# Fitting a nanobody to a DUF3240 protein, swap by swap

Our starting design is a 121-residue nanobody that sits against a mostly helical face of its target, a DUF3240 domain-containing protein from Metallibacterium scheffleri.

Target sequence: MNHDTDTLQLVLIAPRAVEDALLDALLTAQPALGGFSTLRIDGHAEDFRRASVRELVRGRIERTQFTLVLPTARVAQLLDALGTQFKGAGLHWWTTPVNDHGRLA

Starting nanobody: QVQLQESGGGLVQPGGSLRLSCAASGRIFNIYTSSWFRQAPGKEREFVAVASWRSGSTFYADSVQGRFTVSRDDAKNTVYLQMNSLKPEDTAVYYCAILGSDDSGPPRNYWGQGTQVTVSA

Every structure and every shift in binding described here is computed, and none has been measured. Residues are numbered sequentially along each chain, with no antibody scheme applied.

All three binding loops take part. In CDR1, Y32 and T33 rest on the target's T28 and A21. CDR2 meets the target's acidic D20 and D24 with serines and R54, while its F59 lies across a largely nonpolar patch. CDR3 reaches the target's A25, T28, Q30 and T84, and the framework contributes too, notably through F37 and F47.

Each round tests swaps chosen by a script against the best design so far, the incumbent.

## Round 1: R54Y and N109Y

Q: The binder's R54 forms a salt bridge with target D24, and its N109 hydrogen-bonds to target T84. How do R54Y and N109Y together affect predicted binding?

A: Very unfavourably, so the starting design stays. The variant has no reliable placement on the target. Losing a positive charge beside an acidic patch is a plausible cause, but the swaps cannot be judged separately.

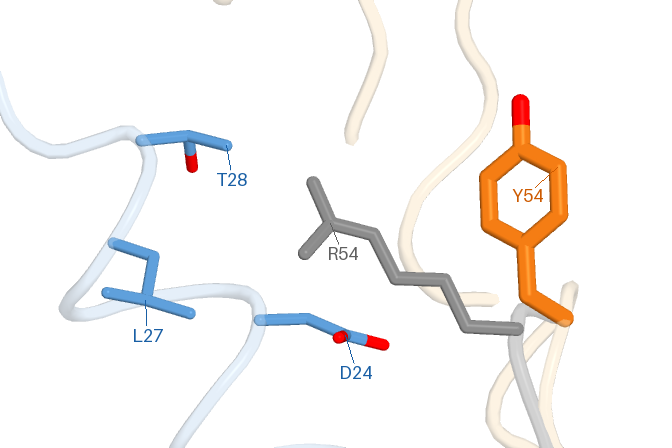
R54Y overlaid on the earlier pose, with the old side chain gray, the new one orange and target D24, L27 and T28 blue. Only one of the repeated predictions is pictured each time, with dashes for its possible hydrogen bonds; a bond that most other predictions lack is treated as absent in the text.

## Round 2: S35E and F59W

Q: The binder's S35 grazes target Q85, while its F59 covers target P15, A17, V18, R50 and A89. Do S35E and F59W improve the fit?

A: No, predicted binding worsens, and the docking is uncertain. Tryptophan may be too large for that patch, or glutamate may put a charge where there is little room.

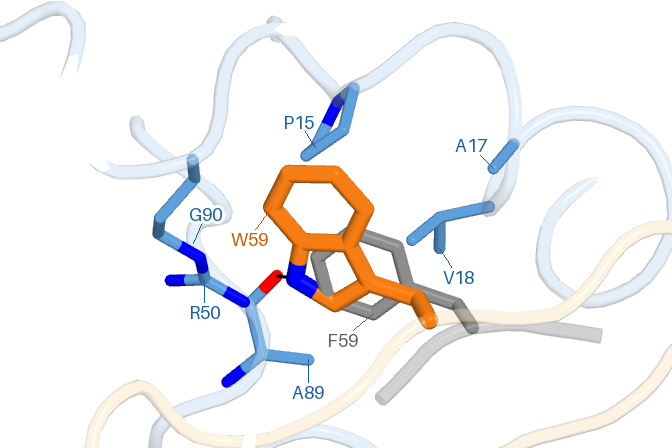
F59W beside target P15, A17, V18, R50 and A89.

## Round 3: P106R

Q: P106, in CDR3, leans on target Q30. Would P106R hurt the binder's grip?

A: Yes, it is expected to weaken binding. No dependable complex emerges, so contacts cannot explain the drop. Perhaps this version of the loop relies on proline's stiffness.

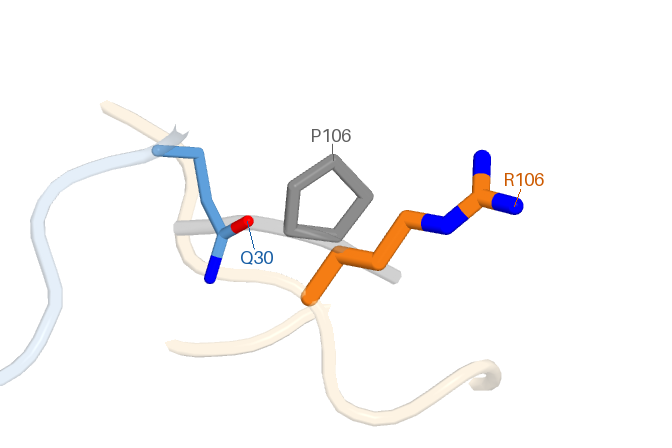
P106R overlaid on the earlier pose, near target Q30.

## Round 4: T33K and S55T

Q: T33 in CDR1 sits on target A21, and S55 in CDR2 hydrogen-bonds to target D20. Should I prioritize T33K with S55T when choosing binders to make?

A: No, predicted binding falls sharply, and the variant finds no convincing position. A long, charged lysine probably fits poorly against a small alanine on a helix face, though threonine's extra methyl could also crowd CDR2.

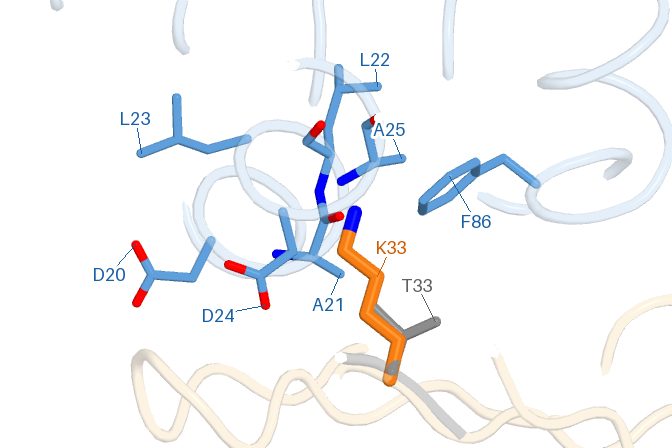
T33K overlaid on the earlier pose, near target A21, D24, A25 and F86.

## Round 5: Y32N

Q: Y32 in CDR1 lies against target T28. Would Y32N bind better or worse than the incumbent?

A: Far worse, by prediction, with no trustworthy arrangement of the two proteins. A small, polar asparagine likely cannot replace the broad surface of an aromatic ring.

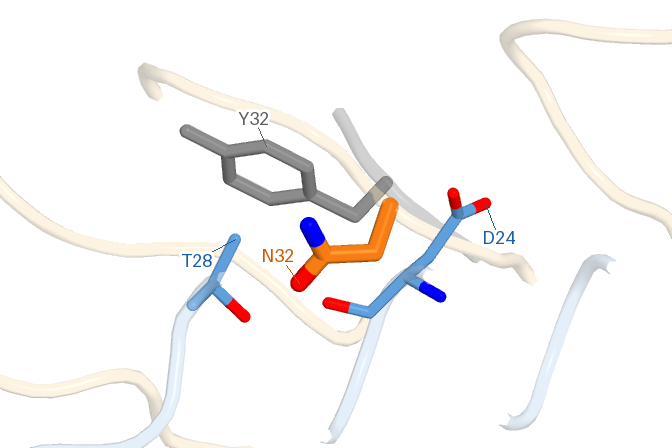
Y32N overlaid on the earlier pose, near target D24 and T28.

## Round 6: D103S

Q: D103, in CDR3, makes no lasting contact with the target. What is the effect of D103S?

A: Favourable: predicted binding improves, and D103S joins the incumbent. The serine does not engage the target either. Elsewhere, binder N109 now packs against target T84, while the salt bridge from binder E44 to target K87 disappears. These changes do not clearly explain the gain. Removing a negative charge may suit a target face with acidic residues, or may let the loop settle differently.

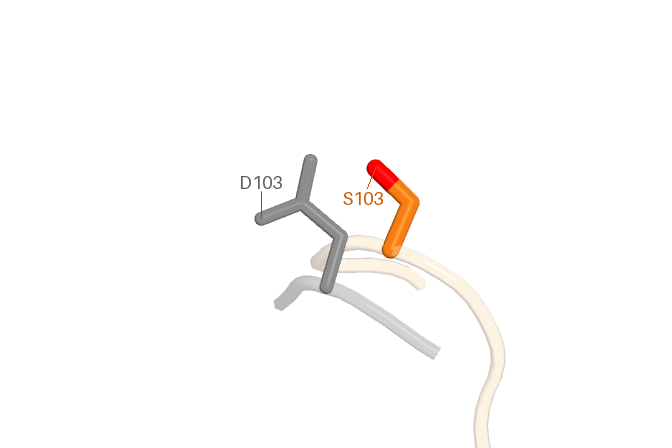
D103S, with no target residue close enough to draw.

## Round 7: P106R

Q: With S103 in place, the binder's P106 still rests on target Q30. Does P106R improve complementarity here?

A: No, modelled binding worsens. The arginine finds no stable partner, so the likely cost is giving up the contact with target Q30 for nothing in return.

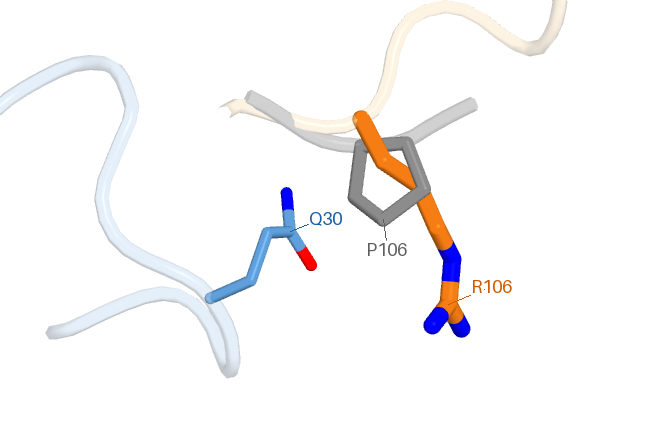
P106R beside target Q30.

## Round 8: I98P and P107D

Q: In CDR3, I98 brushes target Q85 and P107 presses on target T28. Would I98P with P107D loosen the binder's hold?

A: Yes, predicted binding drops steeply, and the binding geometry is unresolved. Proline could distort the base of the loop, while aspartate puts a charge where a nonpolar ring was. Either or both may be responsible.

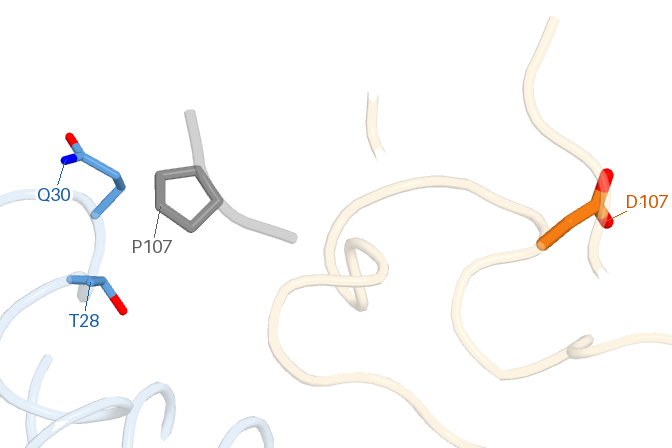
P107D overlaid on the earlier pose, near target T28 and Q30.

## Round 9: Y32V

Q: The incumbent's Y32 contacts target T28. Does Y32V deserve priority?

A: No, computed binding falls a long way, again without a credible pose. With both polar asparagine and nonpolar valine faring badly, this position seems to need tyrosine's size or ring shape.

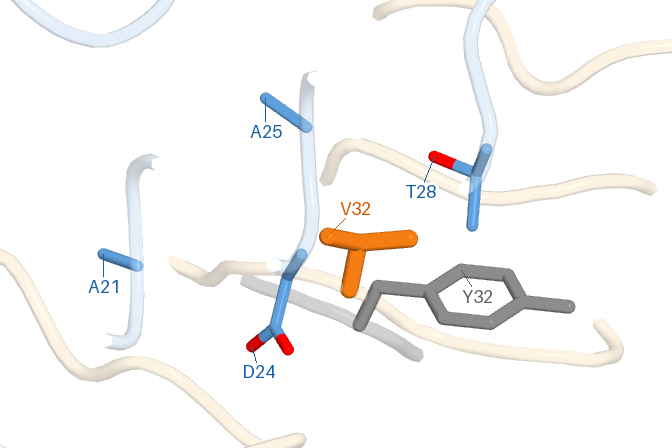
Y32V overlaid on the earlier pose, near target A21, D24, A25 and T28.

## Round 10: R54K and A97D

Q: The incumbent's R54 forms salt bridges with target D20 and D24, and its A97, at the start of CDR3, only skims target T84 and Q85. Would R54K with A97D bind better or worse?

A: Much worse in the prediction, which yields no firm complex. Lysine keeps the charge but lacks arginine's broad, forked tip, and aspartate may disrupt packing at the foot of CDR3. This pairing cannot tell us whether lysine alone would be tolerated.

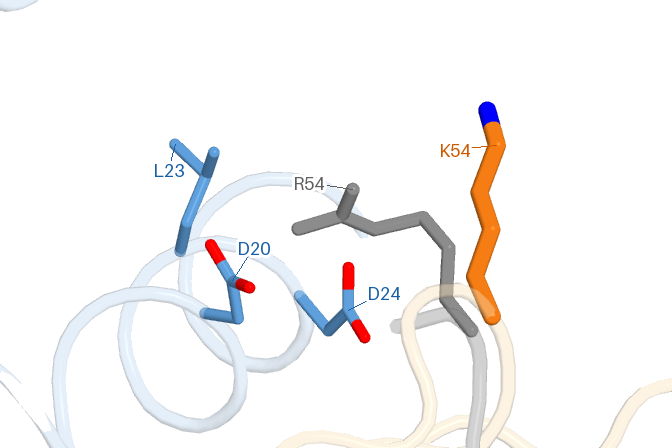
R54K beside target D20, L23 and D24.

## Round 11: S35Q

Q: In the incumbent's CDR1, S35 nestles against target Q85 and hydrogen-bonds to its backbone and side chain. What does S35Q do to binding?

A: Predicted binding suffers. Glutamine keeps the side-chain bond but loses the backbone one, and the nanobody shifts. Its V50, S52 and S57 move onto target A17, while its Y32, V50 and S52 lose their packing on target T28, F86 and D20, respectively. The longer side chain probably pushes the binder out of register.

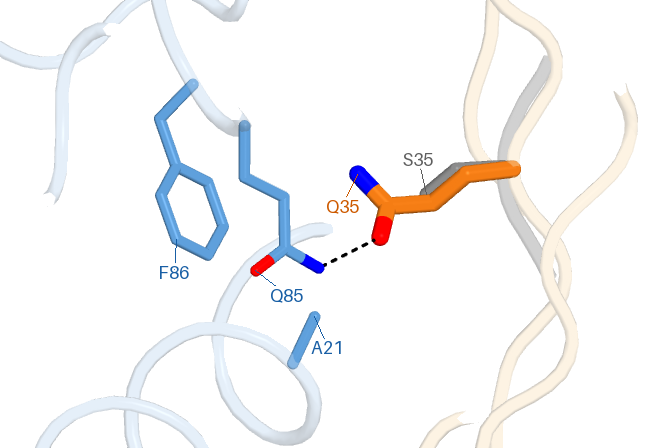
S35Q near target A21, Q85 and F86, with the old binder overlaid on the new pose.

## Round 12: P107S

Q: The binder's P107 sits against target T28. Does P107S make a better-matched interface?

A: No, computed binding worsens. Serine only grazes target T28 and Q30, and binder S35 stops packing on target Q85. In this setting, the swap appears to surrender proline's contact without replacing it.

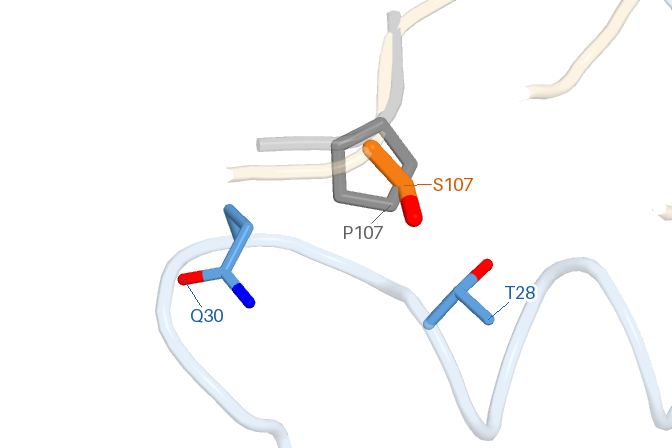
P107S beside target T28 and Q30.

## Round 13: W53H

Q: W53 in CDR2 has only a glancing contact with target D24. Would W53H hurt the grip?

A: Yes, binding is predicted to weaken. Histidine touches target D24 just as lightly, but farther away binder S35 loses packing and a hydrogen bond with target Q85, and binder V50 leaves target F86. The tryptophan may brace the loops that make those contacts.

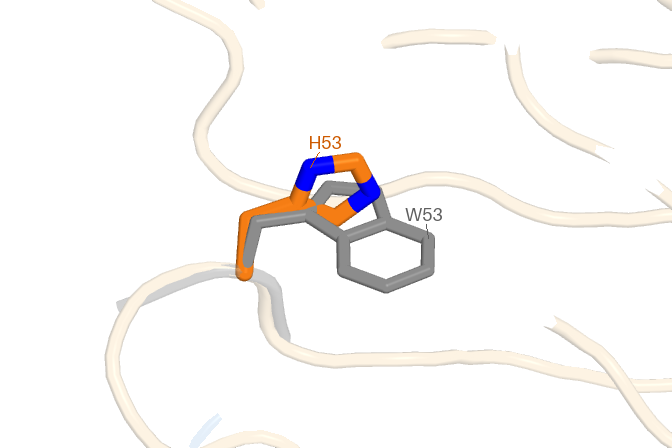
W53H, with no target residue near enough to show.

## Round 14: P106Q

Q: The binder's P106 packs against target Q30. Should P106Q move up the list of designs to make?

A: No, expected binding falls sharply, and no pose can be trusted. As with arginine, replacing proline may unsettle the loop in its present surroundings. The incumbent still carries only D103S.

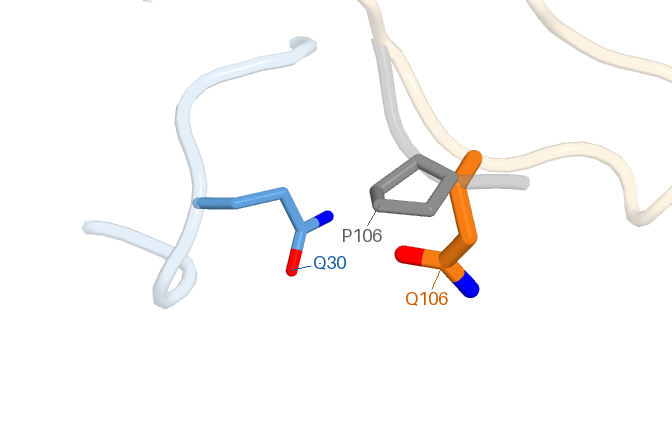
P106Q beside target Q30.

## Round 15: T33V and P107S

Q: The binder's T33 touches target A21 and D24 and hydrogen-bonds to target Q85, while its P107 rests on target T28. Would T33V with P107S bind better or worse than the incumbent?

A: Far better, by prediction, and both swaps are carried forward. V33 packs against target A21 and Q85, and S107 now hydrogen-bonds to the backbone of target T28.

Valine has threonine's shape with a methyl in place of the hydroxyl, which plausibly suits the nonpolar surface around target A21. Since P107S alone loses to this same incumbent, adding valine makes the difference, perhaps by seating the binder so that serine can reach its partner. T33V is not tested alone, so we cannot say whether the serine adds to the gain.

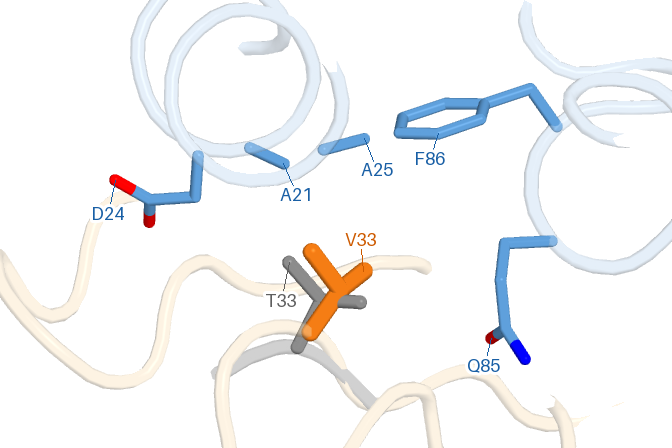
T33V among target A21, D24, A25, Q85 and F86.

## Round 16: S34R

Q: S34 in CDR1 scarcely meets target Q85. How would you characterise the effect of S34R?

A: Neutral: predicted binding is about the same, and the swap is not kept. Arginine also makes little contact, suggesting that this side chain points away from the interface. Binder V33 gains packing on target F86, and binder S57 trades its hydrogen bond with target D20 for one to the backbone of target A17.

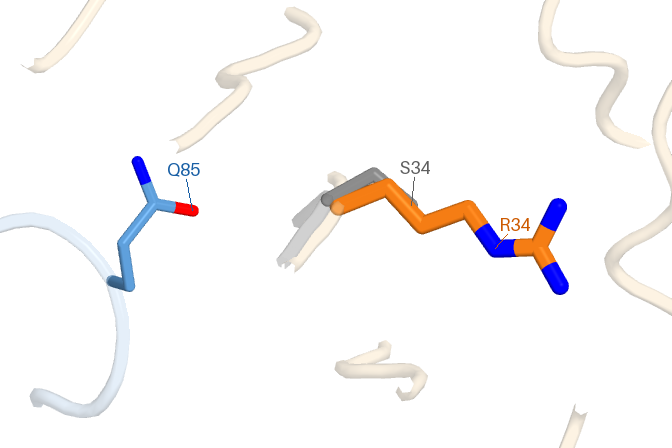
S34R beside target Q85.

## Round 17: P106R

Q: The incumbent now carries V33, S103 and S107, and its P106 still lies on target Q30. Does P106R improve complementarity in this setting?

A: Yes, modelled binding improves, making this the new incumbent. Arginine packs against target Q30, a contact it misses in round 7, although binder S57 loses its hydrogen bond to target D20. The neighbouring S107, anchored to the target's backbone, may hold the loop where arginine can reach, but V33 could also contribute.

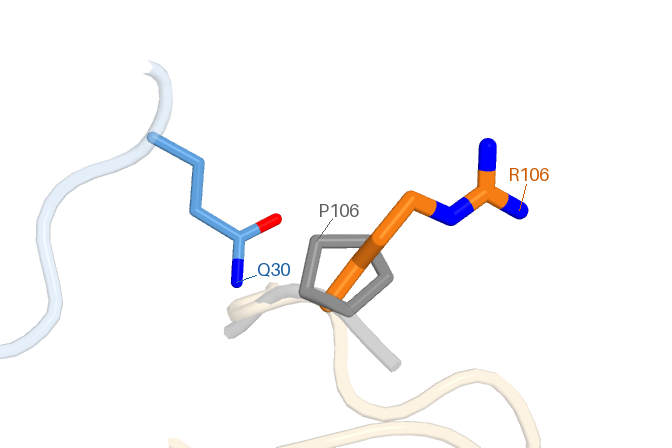
P106R next to target Q30.

## The resulting design

The best design is the one from round 17, carrying T33V, D103S, P106R and P107S. It is predicted to bind far better than the start, with a confidently modelled interface.

Final nanobody: QVQLQESGGGLVQPGGSLRLSCAASGRIFNIYVSSWFRQAPGKEREFVAVASWRSGSTFYADSVQGRFTVSRDDAKNTVYLQMNSLKPEDTAVYYCAILGSDSSGRSRNYWGQGTQVTVSA

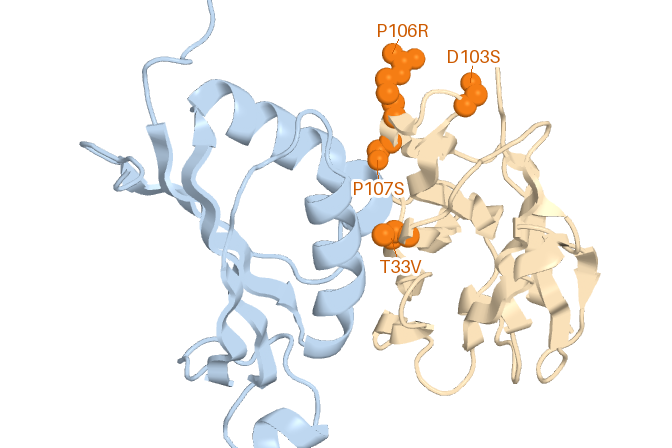
The whole final complex, with the target pale blue, the binder pale orange and the side chains that differ from the start as orange spheres.

## What this target wants from a binder

The predictions favour polar partners for the target's acidic D20 and D24: arginine at binder position 54, supported by serines at 52 and 55. The nearby nonpolar surfaces take rings and compact hydrophobic side chains, with binder F59 over target P15, A17, V18 and A89, binder Y32 on target T28, and binder V33 on target A21.

The target's Q85 is another hub, held by the binder's small S35, the backbone of I98, and N109. In CDR3, the predictions prefer serine to aspartate at 103. They favour serine at 107 only alongside V33, and arginine at 106 only once both are present.

They argue against shrinking the binder's Y32 or W53 and against lengthening its S35. Charges at binder positions 33, 97 or 107, proline at 98, threonine at 55, tyrosine at 109 and replacements for R54 or F59 also look risky, though that evidence comes only from paired swaps. Finally, a swap predicted to weaken binding in one design can be worth revisiting once its surroundings change.